The target is the Regulator of ribonuclease activity B domain-containing protein.

Target sequence: MAILRNGIKHPTMLNESSVVNMNRDYSQFPDDASGDALWHMVQQGDDLSKIRDVEFIVAFPTENEALKFGEILLYNRQKILLCDNPESEAYPYEIAVTVTMSPNYQEITEYENLLLHHASELNGRNDGWACSTEQA

Starting binder: RSLLSRLSVFSPNLKPKDPNGRSIVEFEPKSGKIKYKIIVVNGGIIVLIPRKGLTEEDVEEIAKQVEEFIEKYKQ

In silico complex, binder last:
Amino acid sequence: MAILRNGIKHPTMLNESSVVNMNRDYSQFPDDASGDALWHMVQQGDDLSKIRDVEFIVAFPTENEALKFGEILLYNRQKILLCDNPESEAYPYEIAVTVTMSPNYQEITEYENLLLHHASELNGRNDGWACSTEQA
Amino acid sequence: RSLLSRLSVFSPNLKPKDPNGRSIVEFEPKSGKIKYKIIVVNGGIIVLIPRKGLTEEDVEEIAKQVEEFIEKYKQ
């Protein structure tokens, strides 16, 4: 099982007294990593309707494979950054793709699938997504 | 928005000048701590940075260097 980076990168300190007690709607927050992450954001008081930068990570074994992927994304007008992650022995070259959107399960999942379609031919893999929180 | 979103550049007329590869320029920010690369590919610029260790000030410096690099590269 891969340790998913499909978590919320949230600078806000969690406090049990501040956690919203809500019933989870599994149609909006399916029982998987992305659904869990979005649900966690809602529980922390995030307003998911607010537009923000969502960062998607695609990881590659080599710099050249990451660069070829990056060329595809640039041609398609995507905002990208190439990062070196030496902590990853197998996939140290990461393309971070930034999409400005209201985070939601359908769009996140559809975009991850689109990224994987292109990445798989270059030995790449999706490595999750993250965004800041936006309080109500 | 994220300052990092300012580092990628789509420029359809931008091409590597090196016939065997991509044009790569390595930089250090004024801090001297972190190295990064500006890489010209077909259709734009990709910046290679380390995943960790960049401050907001470092990112601003990198963004300015990218802008200056593009100006000089197009000449």

All structures and binding effects here are computed, and only experiments could confirm them.

## Design 1

The binder's strand residue V47 only grazes target L81 and L82. What does the replacement V47F do?

Result: Predicted affinity is lower, so the starting binder remains the parent, the design on which replacements are made. F47 rests on target L81 and forms a backbone hydrogen bond with L82. However, binder K37 loses its salt bridge to target E63, which may outweigh these gains.

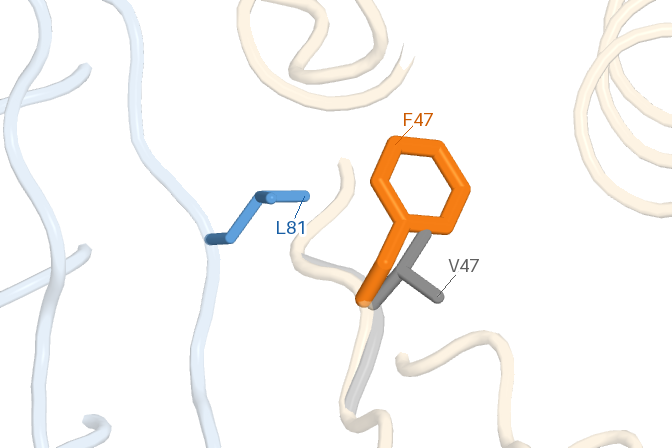
V47F beside target L81, with the old side chain gray, the new one orange and the target blue. Dashes in these pictures mark polar contacts in a single prediction; the description keeps to bonds found in a majority of the models.

## Design 2

Binder R1 has no lasting contact, I39 lies against target L67, and V41 against target E71. How does R1Q+I39V+V41L fare?

Result: The predicted effect is negative. Q1 brushes target D53, V39 keeps target L67, and L41 reaches target L74 as well as E71. These contacts do not explain the decline.

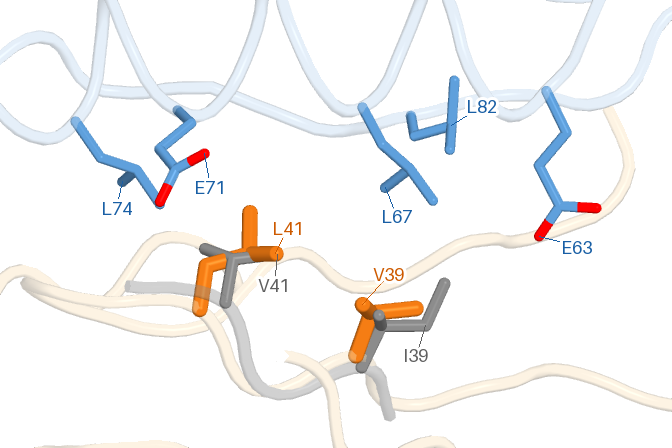
V41L and I39V near target L67, E71 and L74.

## Design 3

Binder loop residue F10 touches target L74, Y75 and R77, while strand residues I39 and L48 meet target L67 and L82 to D84, respectively. What follows from F10M+I39V+L48K?

Result: Predicted affinity is about the same, and the parent stays. M10 gives up target Y75, and V39 keeps its contact. K48 forms salt bridges with target E63 and D84, but binder K37 loses its own to E63, so gains and losses may cancel.

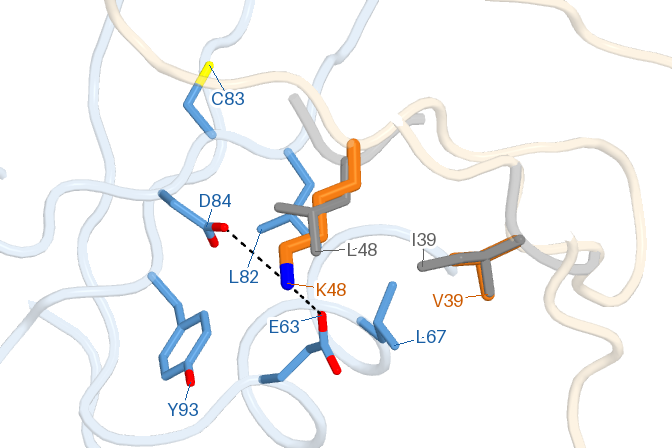
L48K and I39V near target E63, L67, L82 and D84.

## Design 4

Binder helix residue L4 touches target L81. In the binder's third strand, L48 covers target L82 to D84, and I49 meets target L81 and C83. What is the effect of L4F+L48S+I49V?

Result: The combination is predicted to improve binding and becomes the parent. F4 spans target L81 and C83, while S48 touches only target L82. V49 gives up target C83 but keeps L81 and the backbone hydrogen bonds to L82 and D84. The larger ring may fill room left by the smaller valine, though no replacement is tested alone.

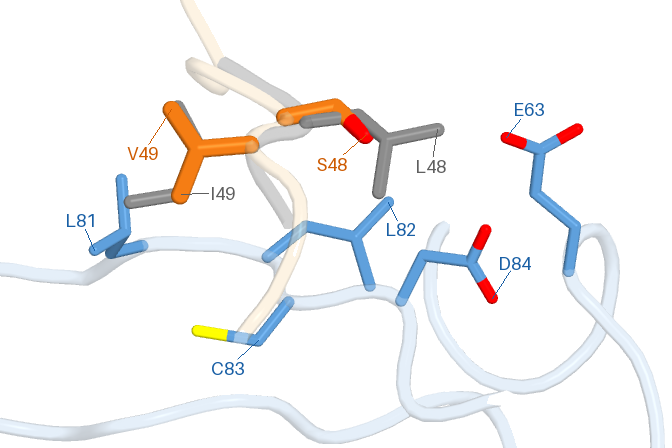
I49V and L48S along target L81 to D84.

## Design 5

Binder loop residue S8 sits against target K79 and I80 and hydrogen-bonds to T98. Does S8A make a difference?

Result: Predicted binding is essentially unchanged, so the parent keeps S8. Alanine stays against target K79 and I80 without the bond to T98, suggesting that the hydroxyl adds little.

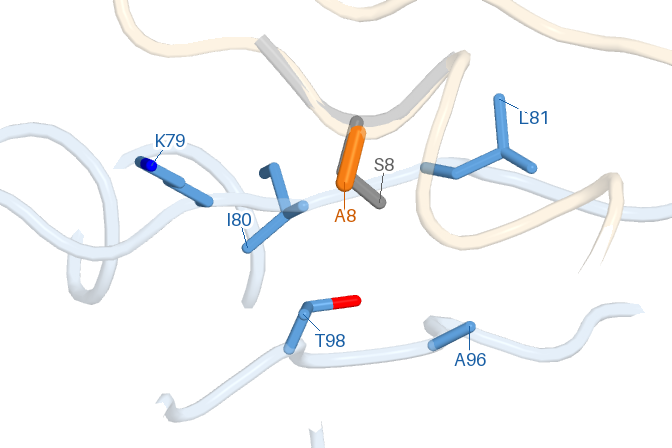
S8A near target K79, I80 and T98.

## Design 6

Binder S8 contacts target K79, I80 and T98. V47 now engages target L81 and the L82 backbone, and P50 skims target D84. What happens with S8V+V47M+P50N?

Result: Predicted affinity is much lower. V8 retains only target K79, M47 matches the old contacts, and N50 has no stable partner. A branched side chain may fit poorly at position 8, or the strand may need proline's rigidity.

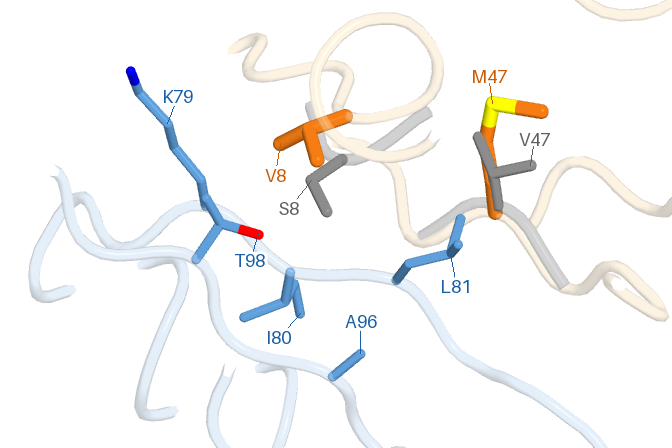
S8V and V47M near target K79, I80 and L81.

## Design 7

Binder S8 lies by target K79, I80 and T98, V41 against target E71, and P50 just within reach of target D84. How does S8M+V41H+P50Y compare with the parent?

Result: The predicted effect is strongly negative, despite added contacts. M8 extends to target L81 and A96, H41 hydrogen-bonds to target E71, and Y50 covers target D84 and P86. The contacts offer no explanation, although bulk at position 8 or the loss of proline could strain the binder.

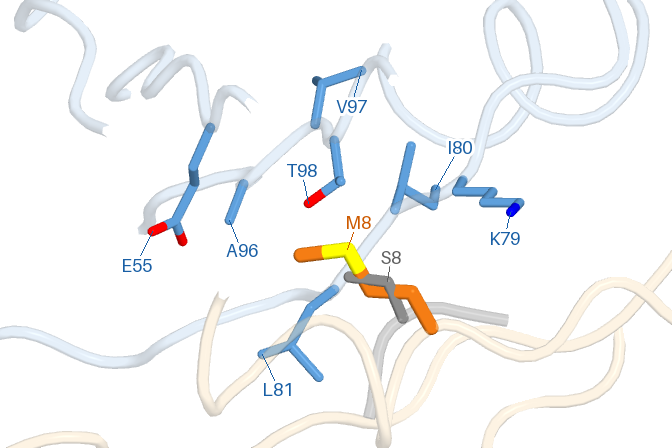
S8M among target K79, I80, L81, A96 and T98.

## Design 8

Binder helix residue L7 touches target L81, P50 grazes target D84, and loop residue K52 forms a salt bridge with target E87. What does L7M+P50H+K52H do?

Result: Predicted affinity holds roughly level, and the parent is retained. M7 keeps target L81, H50 hydrogen-bonds to target D84, and H52 loses touch with the target. The new bond may offset the lost salt bridge, and proline appears replaceable in this setting.

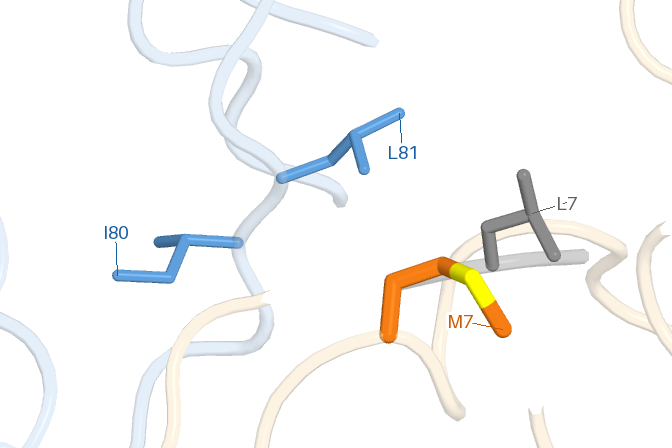
L7M beside target I80 and L81.

## Design 9

Binder S8 meets target K79, I80 and T98, and S48 meets target L82. Loop residue R51 bonds to the target's D84 backbone, touches N85 and pairs with E94. What comes of S8F+S48T+R51K?

Result: These replacements are predicted to impair binding severely. T48 and K51 preserve the old contacts, while F8 adds target L81 and loses the hydrogen bond to T98. Crowding at position 8 is plausible, but it is not isolated here.

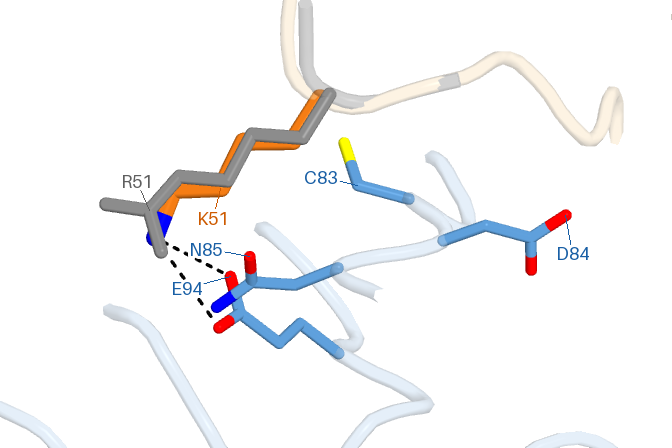
R51K near target D84, N85 and E94.

## Design 10

I39, in the binder's second strand, rests on L67 of a target helix. How does I39L fare?

Result: It is predicted to diminish binding. L39 still touches target L67, so the contacts leave the drop unexplained. Isoleucine's shape and preference for strands may suit this site better.

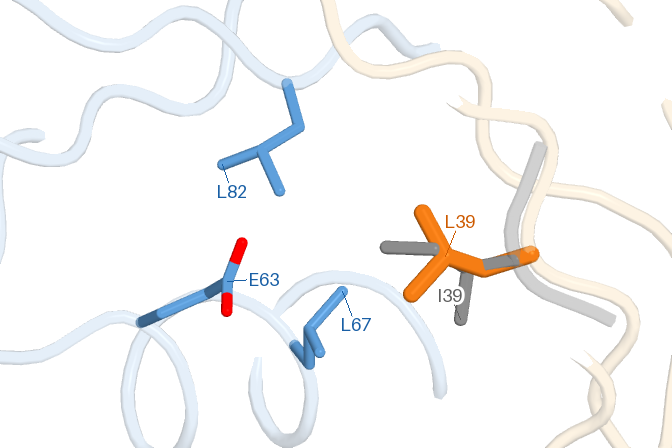
I39L near target E63, L67 and L82.

## Design 11

Binder I46 sits between target helix residues L67, G70 and L74 and target strand residues I80 and L82. What is the effect of I46F?

Result: Predicted affinity is far lower. F46 has the same neighbors, which suggests that this hydrophobic pocket is already filled and accommodates a rigid ring poorly.

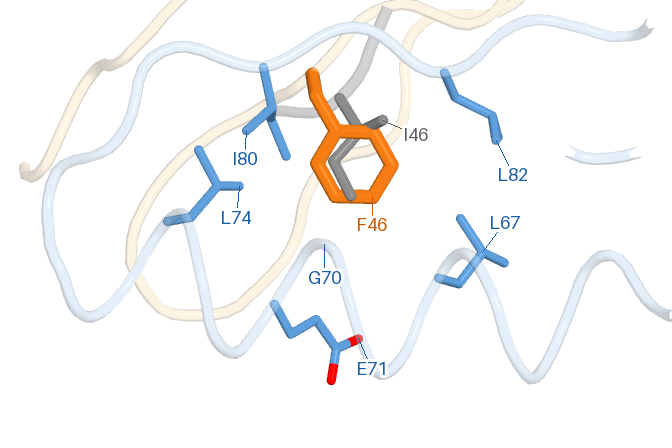
I46F among target L67, G70, L74, I80 and L82.

## Design 12

Binder helix residue S5 skims target D53, E55 and T98. V47 engages target L81 and L82, and R51 holds target D84, N85 and E94. What happens with S5Y+V47L+R51Y?

Result: The predicted effect is large and negative. Y5 only brushes target T98, and L47 keeps the old contacts. Y51 loses the backbone bond to target D84 and the salt bridge to E94, a likely cost. Binder L7 also comes away from target L81.

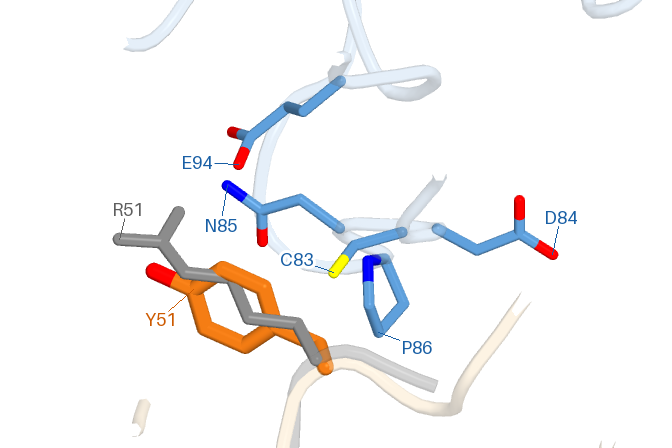
R51Y near target D84, N85 and E94.

## Design 13

Binder G21, in a loop, and S23 and F27, in the first strand, make no sustained target contact. What does G21V+S23E+F27Y do?

Result: This set is predicted to boost binding and is carried forward as the parent. The new residues also stay clear of the target, so direct contacts cannot account for the gain. They may help support the binder's fold.

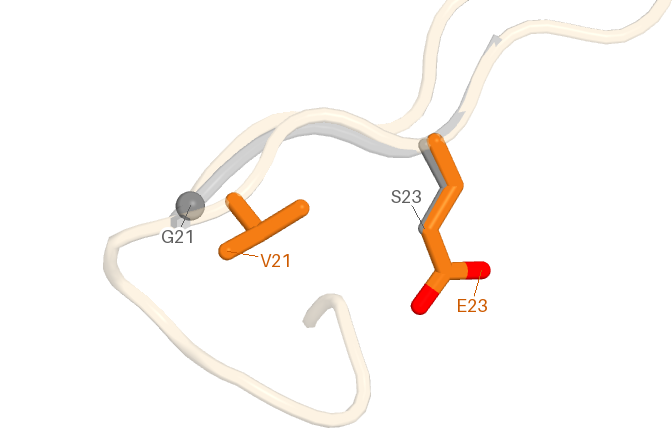
G21V and S23E, with no target residue close enough to draw.

## Design 14

Binder I46 contacts target L67, G70, L74 and I80. S48 touches target L82, and R51 engages target D84, N85 and E94. How does I46F+S48A+R51L compare with the parent?

Result: Predicted affinity is sharply lower. F46 and A48 keep the same partners, while L51 retains the backbone bond but cannot form a salt bridge with target E94. I46F probably contributes, given its effect alone in Design 11.

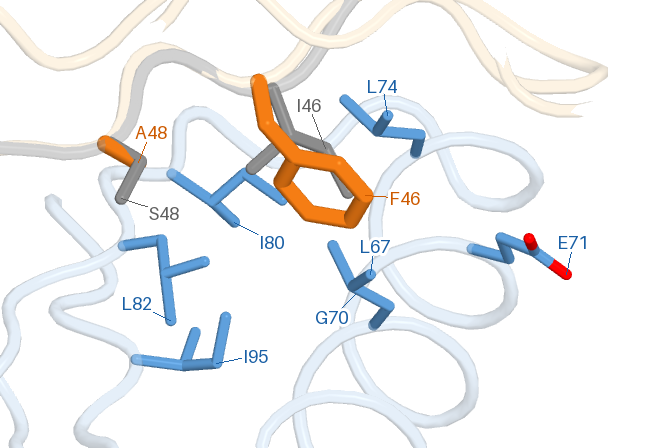
I46F and S48A near target L67, L74, I80 and L82.

## Design 15

Binder S48 lies against target L82, P50 brushes target D84, and K52 pairs with target E87. What follows from S48P+P50Q+K52E?

Result: The trio is predicted to impair binding greatly, and the binder cannot be placed reliably on the target. Proline lacks a backbone NH and may distort the strand at position 48, while E52 could repel target E87.

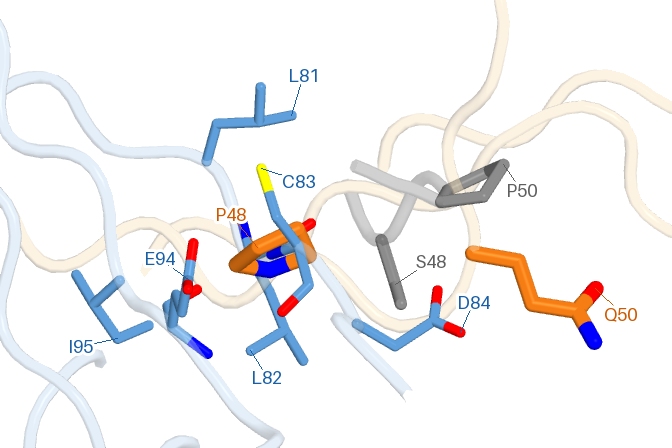
P50Q and S48P laid onto the parent's pose, near target L81 to D84.

## Design 16

Binder F4 covers target L81 and C83, and loop residue N42 grazes target E71. V49 touches target L81 and bonds to the L82 and D84 backbone. What does F4M+N42T+V49A do?

Result: The predicted effect is negative. T42 gains a backbone hydrogen bond to target E71, but M4 loses target C83, and A49 loses target L81 and D84. Binder V9 also loses its backbone bond to target I80. Thinner hydrophobic packing may loosen the pairing with the target strand.

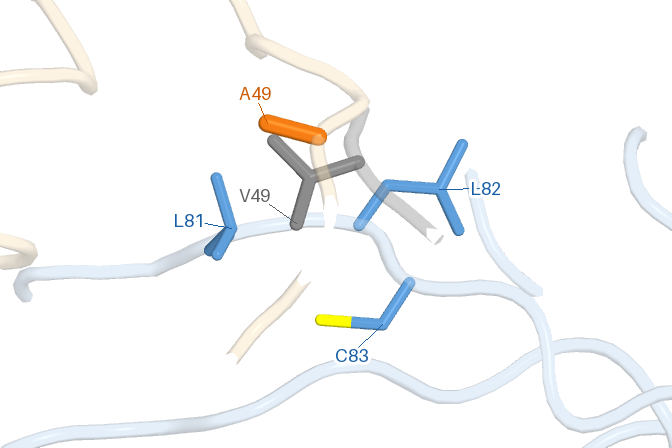
V49A beside target L81, L82 and C83.

## Design 17

In the parent from Design 13, binder S8 still touches target K79 and I80 and hydrogen-bonds to T98. What does S8A do in this background?

Result: Predicted affinity is higher, and the replacement is kept. A8 stays against target K79 and I80 without the bond to T98. The same contact changes were neutral in Design 5, so the benefit may depend on the surrounding sequence in a way they do not reveal.

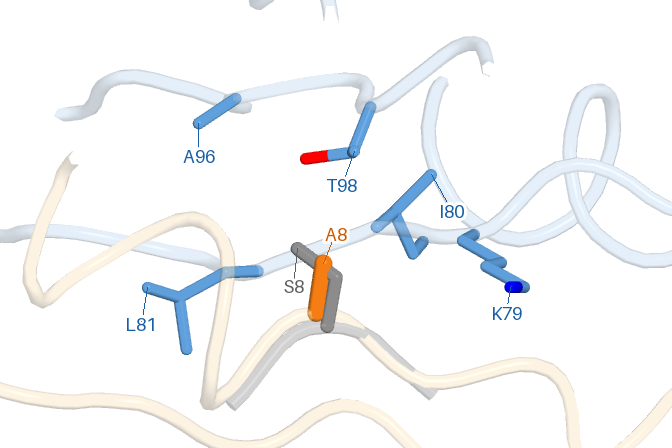
S8A beside target K79, I80 and T98.

## What the predictions favor

Design 17 is the best overall, with predicted affinity far higher than at the start. It carries L4F+S8A+G21V+S23E+F27Y+L48S+I49V.

Final binder: RSLFSRLAVFSPNLKPKDPNVREIVEYEPKSGKIKYKIIVVNGGIIVSVPRKGLTEEDVEEIAKQVEEFIEKYKQ

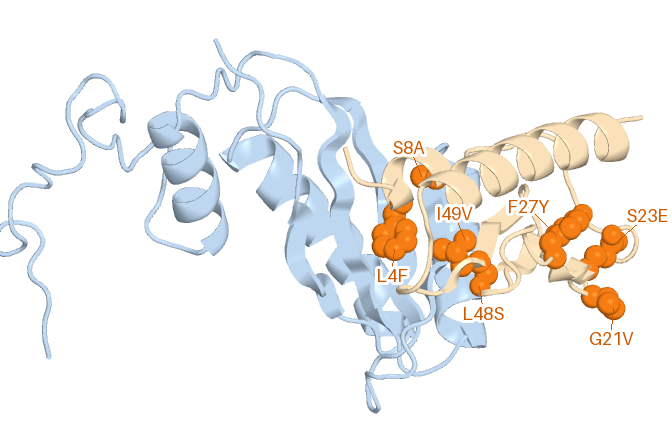
The final complex, with the target pale blue, the binder pale orange and side chains that differ from the start as orange spheres.

The predictions favor a binder that pairs with the target's strand, through backbone hydrogen bonds from binder V47, V49 and R51 to target L82 and D84, and from binder V9 to target I80. Hydrophobic binder residues F4, L7, V47 and V49 cover target L81. Along the target helix, the favored binder has isoleucine at 39 and 46, with V41 and F10 alongside, and small side chains suit its positions 8 and 48. Positive binder residues R22, K37, R51 and K52 meet target E71, E63, E94 and E87, respectively.

The predictions disfavor phenylalanine at binder position 46 or 47 and leucine at 39. On the less certain evidence of combined replacements, they also disfavor larger residues at 8, proline at 48, an uncharged residue at 51, a negative one at 52, and trimming 4 and 49 together. Added contacts alone do not ensure higher predicted affinity, and positions away from the interface can matter too.